# Varying a nanobody against a DUF4280 domain

A leucine in one of the target's loops, set between a proline and a second leucine, lies in the middle of the site examined here. The target is a DUF4280 domain-containing protein from Polyangiaceae, and the binder is a 112-residue nanobody. All structures and effects on binding were computed by structure prediction, and none was measured.

Target sequence: MPCLVVHGARLRCSQGTSQATLTVLPSSEARGDEQPAATVMDHKPLLNVATFGMCQTQANPQVASATAAAQGVLTPMPCVPLVTAPWSPGASFVKVGQHAALTADSTCTCQWTGTVEVVDPGSVIEVE

Starting nanobody: EVQLVESGGGLVQAGGSLRLSCVASGITLKNRRIAWYRQPPGNERDWVATIDPGLSYAADSVKGRFTVSRDNAKNTLYLQMNSLEPEDTATYYCWDIDLDIWGQGTLVTVSS

Predicted complex (target, then binder):
């Protein structure tokens, strides 16, 4: 069973240059290891999901434009983690408020096709 | 003591503009992740926009109309609101995400 994801979790994007921190609002209805528990809805850019540093994919129009201006030399641009859909899958039987709890196995995808995954859920609490 | 103080709210006609300020004391805003939230009358607080060093993102409902910026010399965060609609009527708050510190809010009323 995967671990519950909480505030302060560490995230990685397949196209980013650095890890990011997950922010969960203190108003979250549940706690894990004394931190607010995350849900599949905690994907808002820069609010829940901090920047992954620089974006390295030319699927990102800014990267494509900068790379073209550099005559084909890949030129990363700052990451804004544009996640348009909730994390999936969420916990099968555990909810926080009205939403499935976020687990260490959950992923989401940014608009430029980077896969965002949990590196450190921040808790040892197992959930299904 | 860390404080955030919002100002610049008021009454404005639909289609008009306002600029809100969030002045910090007790902390330096330069490297802080700060959000703007709003609370429409009788409703829950809604996220408006977040600013991080070198980056910002506005919620879809206000994207293209609202812009966040920061003046480090004045230790002040701004929310520029253009093309205001009656649905933008709310008390606007700035919030230091990591410290969980809110300002007292500034009321914006948009008349039709």
């Amino acid at each position: 069973m995967p671990c519950l994801v909480v505030h302060g979790a560490r995230l990685r994007c397949s196209q980013g240059t650095s890890q990011a921190t997950l922010t969960v609002l203190p108003s979250s209805e549940a706690r894990g290891d004394e931190q607010p528990a995350a849900t599949v809805m905690d994907h808002k850019p820069l609010l829940n999901v901090a920047t992954f540093g620089m974006c390295q994919t030319q699927a990102n129009p800014q990267v494509a434009s900068a790379t073209a201006a550099a005559q084909g030399v890949l030129t990363p641009m700052p990451c804004v983690p544009l996640v348009t859909a909730p994390w999936s899958p969420g916990a099968s039987f555990v909810k926080v408020g009205q939403h499935a709890a976020l687990t260490a196995d959950s992923t989401c995808t940014c608009q430029w096709t980077g896969t965002v995954e949990v590196v450190d859920p921040g808790s040892v609490i197992e959930v299904e | 003591e860390v404080q955030l103080v919002e100002s610049g709210g008021g009454l404005v006609q639909a289609g008009g503009s306002l600029r809100l300020s969030c002045v910090a004391s007790g902390i330096t805003l330069k490297n802080r992740r700060i959000a703007w939230y709003r609370q429409p009358p009788g409703n829950e607080r809604d996220w408006v926009a977040t600013i991080d060093p070198g980056l910002s993102y506005a919620a879809d409902s206000v994207k293209g109309r609202f812009t966040v910026s920061r003046d480090n010399a004045k230790n002040t965060l701004y929310l520029q609101m253009n093309s205001l609609e009656p649905e933008d009527t709310a008390t606007y708050y700035c919030w230091d995400i990591d410290l969980d510190i809110w300002g007292q809010g500034t009321l914006v009323t948009v008349s039709s």

Numbering is sequential along each chain, with no antibody scheme applied. In the starting model, the nanobody's CDR2 and its framework residues Y37 and W47 lay against the target loop containing P45, L46 and L47. CDR3 covered target T23, L25 and P26, and R33 of CDR1 bridged the two patches. Each mutant was built from the working design, the best one so far, and compared with it.

## R33Y/L55K

The nanobody's R33 hydrogen-bonded to target T23 and the backbone of target L46, while L55 in CDR2 packed against target L46 and T51. Where R33Y/L55K was made, predicted affinity slipped. The model could not place this mutant reliably. Tyrosine lacks arginine's spread of hydrogen-bond donors and lysine brings charge to a largely nonpolar contact, so either could have been responsible.

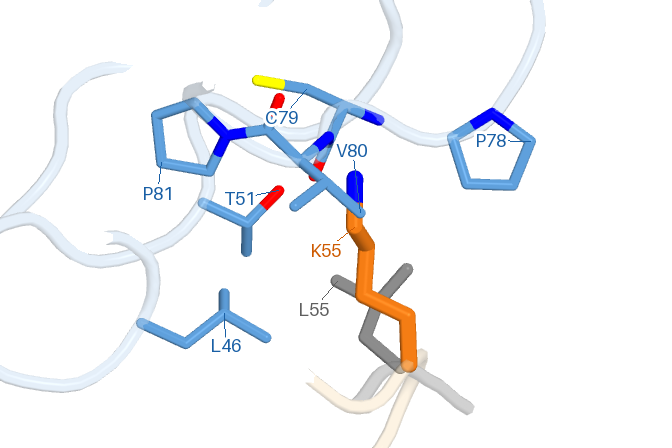
L55K near target L46, T51 and V80, overlaid on the earlier pose, with the old side chain gray, the new one orange and target residues blue. Here and below, any dashes link polar atoms that lie close in one sampled model; the text counts only contacts that most of the models share.

## R33S/S56Y/Y57L

Along with R33, this mutant changed two CDR2 residues: S56, which grazed target L46, and Y57, which lay against target P45, L46, V80 and L82. With these substitutions in place, the binder was predicted to underperform the working design. No dependable pose emerged. Serine was probably too short to replace arginine's bridge, though the CDR2 changes may also have contributed.

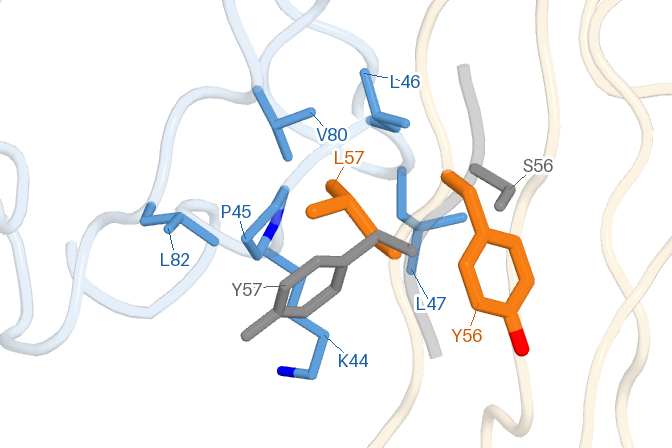
Y57L and S56Y overlaid on the earlier pose, near target P45, L46, V80 and L82.

## S56T/D100S

S56 only brushed target L46, and D100 in CDR3 rested on target P26. Predicted affinity for the S56T/D100S mutant went down. Its placement was uncertain, and the modest original contacts offered no clear explanation.

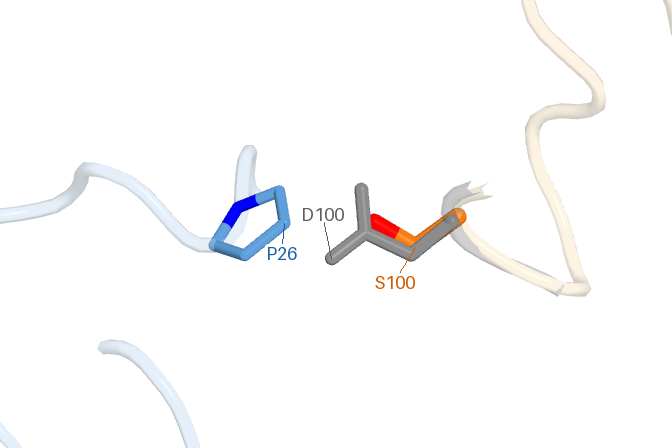
D100S overlaid on the earlier pose, beside target P26.

## R33Y/Y57S

These substitutions replaced the arginine bonded to target T23 and L46 and the tyrosine spread over target P45, L46, V80 and L82. Where both were made, modelled affinity fell, and no trustworthy pose was found. The arginine's hydrogen bonds were a plausible loss, but their effect could not be separated from that of Y57S.

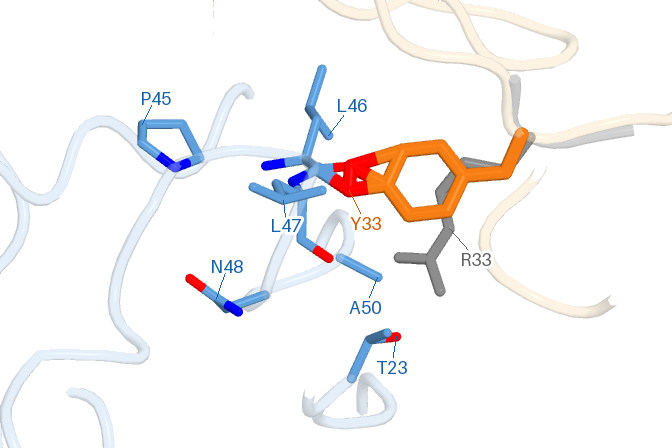
R33Y near target T23, L46 and L47.

## G54S/Y57A/I97V

G54 in CDR2 had no consistent contact, Y57 covered target P45, L46, V80 and L82, and I97 in CDR3 touched target T23. With G54S/Y57A/I97V in place, the binder was predicted to outperform the working design, and it took over that role.

S54 made no lasting contact, A57 kept target P45 and L46, and V97 now met target L47. R33 gained a hydrogen bond to the backbone of target L47, W95 packed on that same leucine, and W47 reached target P45. Smaller side chains may have let the nanobody settle closer to the loop, although no single substitution could be credited.

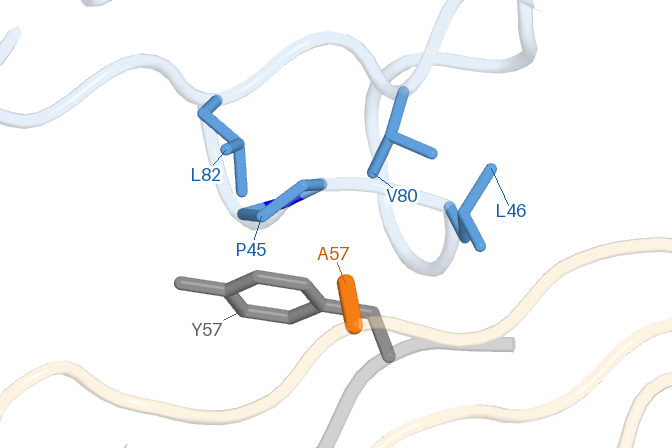
Y57A beside target P45, L46, V80 and L82.

## R33F/T50V

R33 now bonded to target T23 and the backbone of target L46 and L47, while T50 in CDR2 packed against target L46. Predicted affinity for R33F/T50V dropped sharply, and the model found no convincing pose. Valine preserves threonine's shape, but phenylalanine has no side-chain hydrogen-bond donor, making R33F the likelier cause.

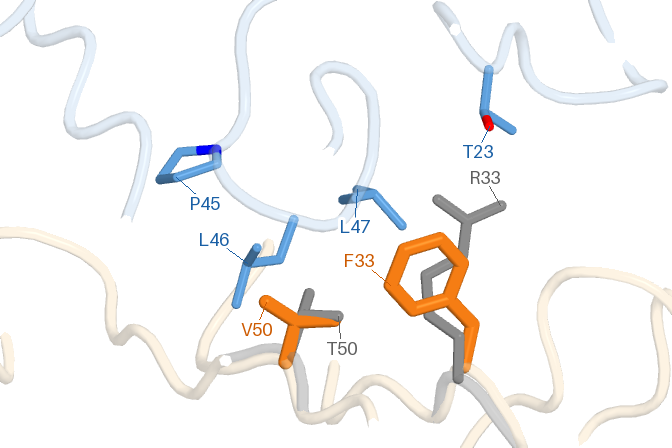
R33F and T50V overlaid on the earlier pose, near target T23, L46 and L47.

## T28I/S56T

T28 in CDR1 had no stable contact, and S56 skimmed target L46 and V80. Where T28I/S56T was made, predicted affinity climbed, and the mutant became the working design. I28 still made no regular contact and T56 touched the same residues just as lightly, so the contacts did not explain the gain.

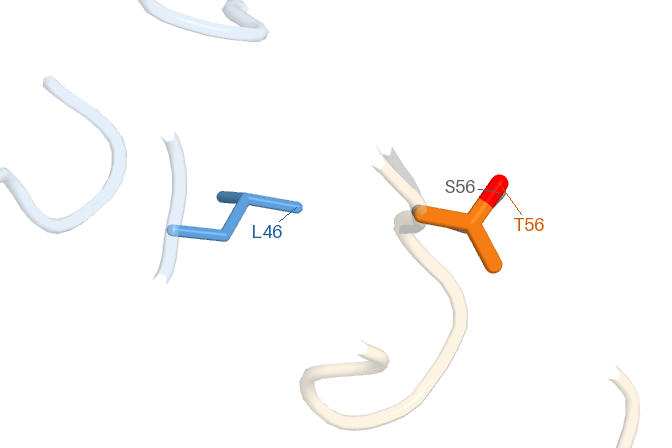
S56T beside target L46.

## D52L/D100N

D52 in CDR2 lightly touched target L46, and D100 sat against target P26. With D52L/D100N in place, the binder was predicted to fall far short of the working design. Yet L52 packed on target L46, and N100 retained target P26. The contacts left the loss unexplained, though D52 might have helped shape its own loop. Extra nonpolar contact was no guarantee of a better prediction.

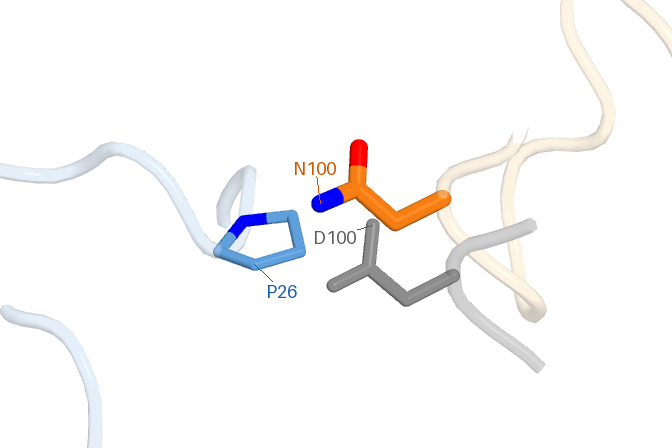
D100N beside target P26.

## R33P/D52E

This pair replaced R33, with its bonds to target T23, L46 and L47, and D52, at the edge of target L46. Predicted affinity for the mutant went down steeply, and its pose was unresolved. Proline cannot donate hydrogen bonds and may have distorted the nanobody's backbone. The longer glutamate could also have fitted poorly.

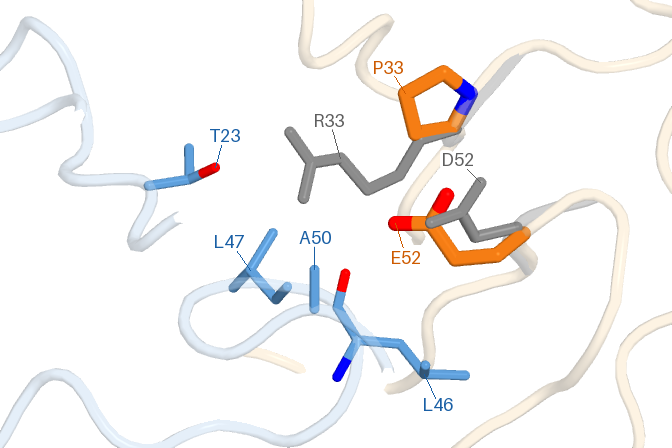
R33P and D52E overlaid on the earlier pose, near target T23, L46 and L47.

## R33N/W95F

R33 linked target T23 to the backbone of target L46 and L47, and W95 in CDR3 packed against target L25, P26 and L47. Where R33N/W95F was made, computed affinity fell a long way. N33 merely grazed target L46, and F95 kept only target L25. Asparagine can donate hydrogen bonds but apparently lacked the reach, and the lost packing may have added to the cost.

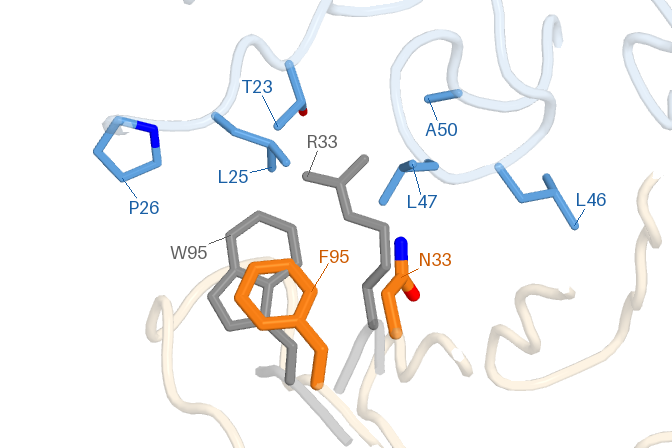
W95F and R33N near target T23, L25, P26, L46 and L47.

## W95L/D100F

Both substitutions lay in CDR3, where W95 covered target L25, P26 and L47 and D100 touched only target P26. With W95L/D100F in place, the binder was predicted to beat the working design, and both were carried forward.

L95 retained just target L25, while F100 spread over target H7, L25 and P26. A phenyl ring suits histidine, leucine and proline surfaces better than a carboxylate does, and the smaller leucine may have made room for it. The two substitutions were not tested separately.

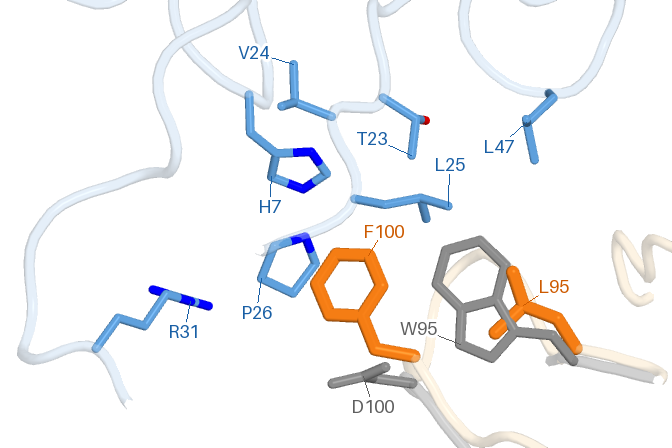
D100F and W95L near target H7, L25, P26 and L47.

## R33H/D52R/F100L

R33 bonded to target T23, L46 and L47, D52 brushed target L46, and F100 covered target H7, L25 and P26. Predicted affinity for this triple mutant went far down, with no reliable pose. An arginine at 52 evidently did not compensate for the one removed from 33, though the loss of the ring at 100 clouded the interpretation.

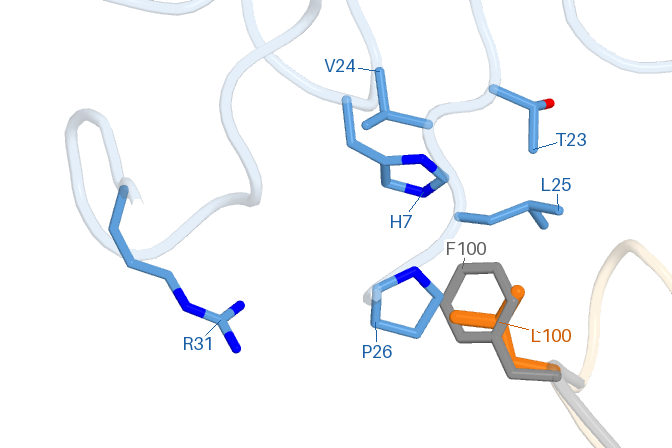
F100L near target H7, L25 and P26.

## P53G/T56S/A58E

In CDR2, P53 and A58 had no persistent contacts, and T56 grazed target L46 and V80. Where all three were replaced, predicted affinity was essentially preserved, and the working design stayed. G53 and E58 remained uninvolved, and S56 kept the light contacts. D52 packed on target L46 and V97 on target T23, without evident benefit.

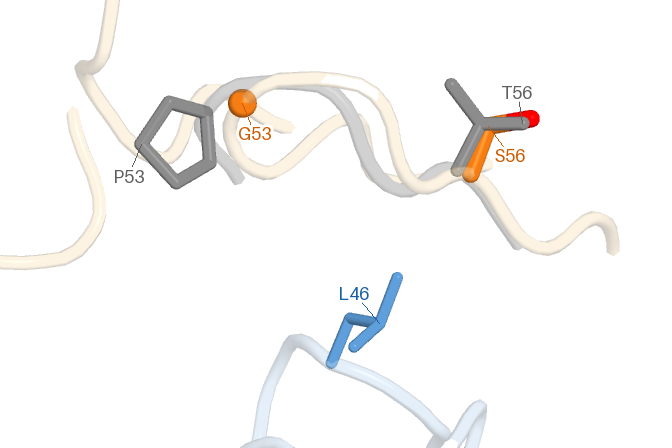
T56S and P53G with target L46.

## P53G/T56S

This mutant changed the noncontacting P53 and the lightly touching T56 without altering A58. With the pair in place, the binder was predicted to roughly match the working design, which was retained. S56 still skimmed target L46 and V80, and G53 stayed out of contact. Threonine's extra methyl group seemed to matter little here.

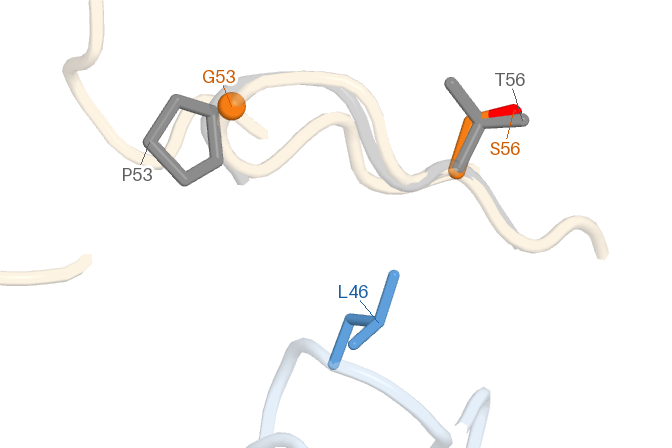
T56S and P53G beside target L46.

## P53G/A58E

Neither P53 nor A58 held a steady contact with the target. Predicted affinity for P53G/A58E stayed about the same, and neither substitution was kept. The new residues also stayed out of the interface, which probably explained why added flexibility and charge were tolerated.

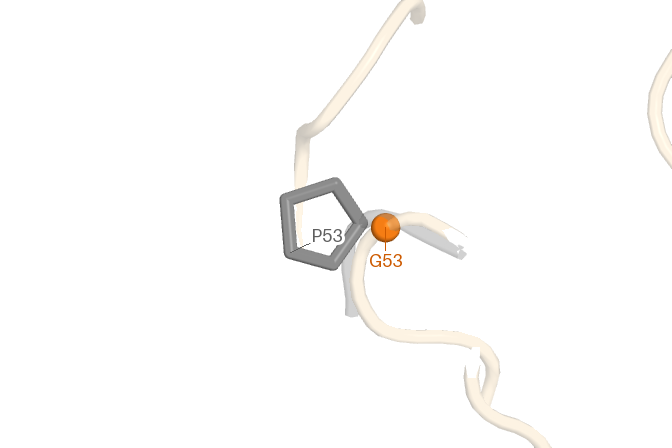
P53G, with no target residue close enough to be drawn.

## T50K/L55F/A57N

All three original CDR2 residues packed on target L46, with L55 also reaching target T51 and V80, and A57 target P45. Where T50K/L55F/A57N was made, predicted affinity plunged. The model could not settle on a pose. Adding bulk, charge and polarity around one leucine probably spoiled a close nonpolar fit.

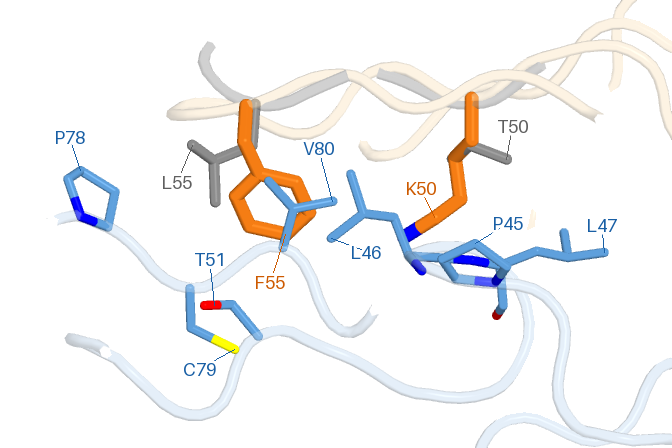
L55F and T50K overlaid on the earlier pose, near target L46, T51 and V80.

## A35W/F100Q

A35 in CDR1 just reached target L47, and F100 lay over target H7, L25 and P26. With A35W/F100Q in place, the binder was predicted to do far worse than the working design, and its placement was doubtful. Tryptophan may have crowded target L47, while glutamine offered no ring to the other patch.

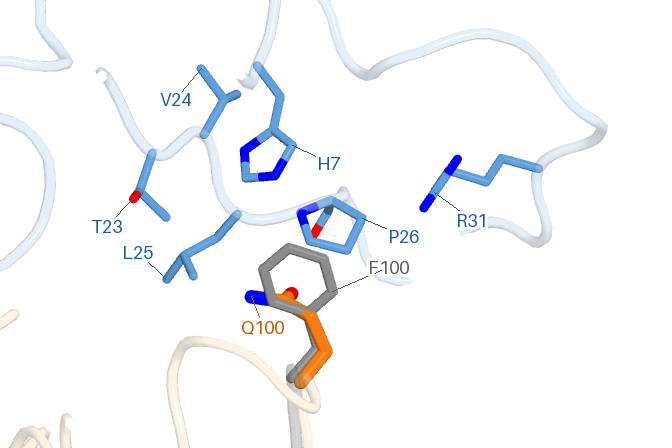
F100Q overlaid on the earlier pose, near target H7, L25 and P26.

## R33L/D98N/F100N

R33 bonded to target T23, L46 and L47. In CDR3, D98 grazed target T23, and F100 packed on target H7, L25 and P26. Predicted affinity for the mutant went down heavily. L33 only brushed target L46, N98 had no stable contact, and N100 kept target P26 alone. T50 gained target L47, but this apparently could not offset the lost hydrogen bonds and aromatic packing.

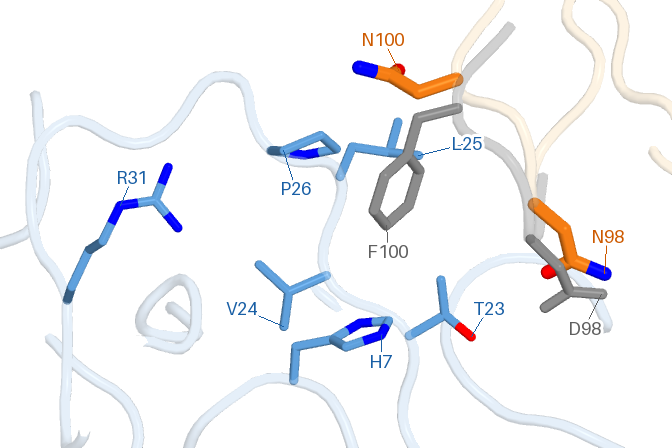
F100N and D98N near target H7, T23, L25 and P26.

## A57Y/A58Y

A57 packed against target P45 and L46, while A58 had no regular contact. Where both became tyrosine, predicted affinity fell sharply, and no credible pose remained. The starting design had accommodated Y57, so the neighboring tyrosine, or an interface altered by the intervening substitutions, may have left too little room.

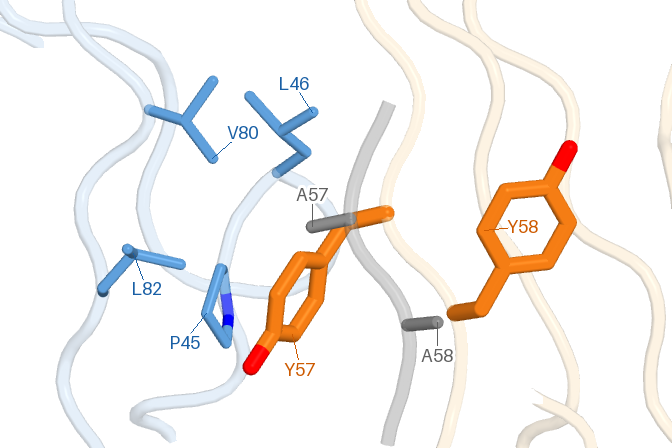
A57Y and A58Y near target P45, L46, V80 and L82.

## The resulting design

The best design overall carried T28I/G54S/S56T/Y57A/W95L/I97V/D100F. It was predicted to bind far better than the starting nanobody, and its interface was modelled with confidence.

Final nanobody: EVQLVESGGGLVQAGGSLRLSCVASGIILKNRRIAWYRQPPGNERDWVATIDPSLTAAADSVKGRFTVSRDNAKNTLYLQMNSLEPEDTATYYCLDVDLFIWGQGTLVTVSS

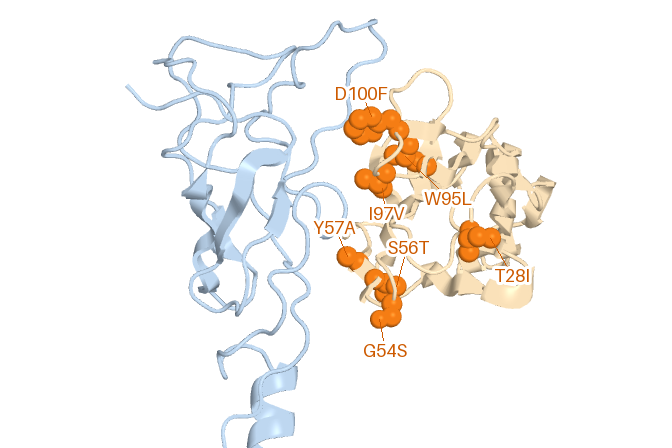
The final complex, with the target pale blue, the binder pale orange and side chains that differ from the start as orange spheres.

## What this target wants from a binder

The predictions favored a long hydrogen-bond donor at nanobody position 33, where arginine joined target T23 to the backbone of target L46 and L47. Every mutant lacking it fared worse, although each carried other substitutions too.

Around target P45, L46 and L47, they favored close packing by uncharged side chains: T50, L55 and A57 on target L46, V97 and framework Y37 on target L47, and framework W47 along target K44, P45 and L47. On the patch formed by target H7, L25 and P26, they favored an aromatic ring at 100 paired with leucine at 95.

Positions 53, 56 and 58 tolerated the glycine, serine and glutamate tried there. Judging from substitutions made in combination, the predictions argued against replacing R33 or D52, trading F100 for a polar residue, or crowding the target's paired leucines with bulky or charged side chains.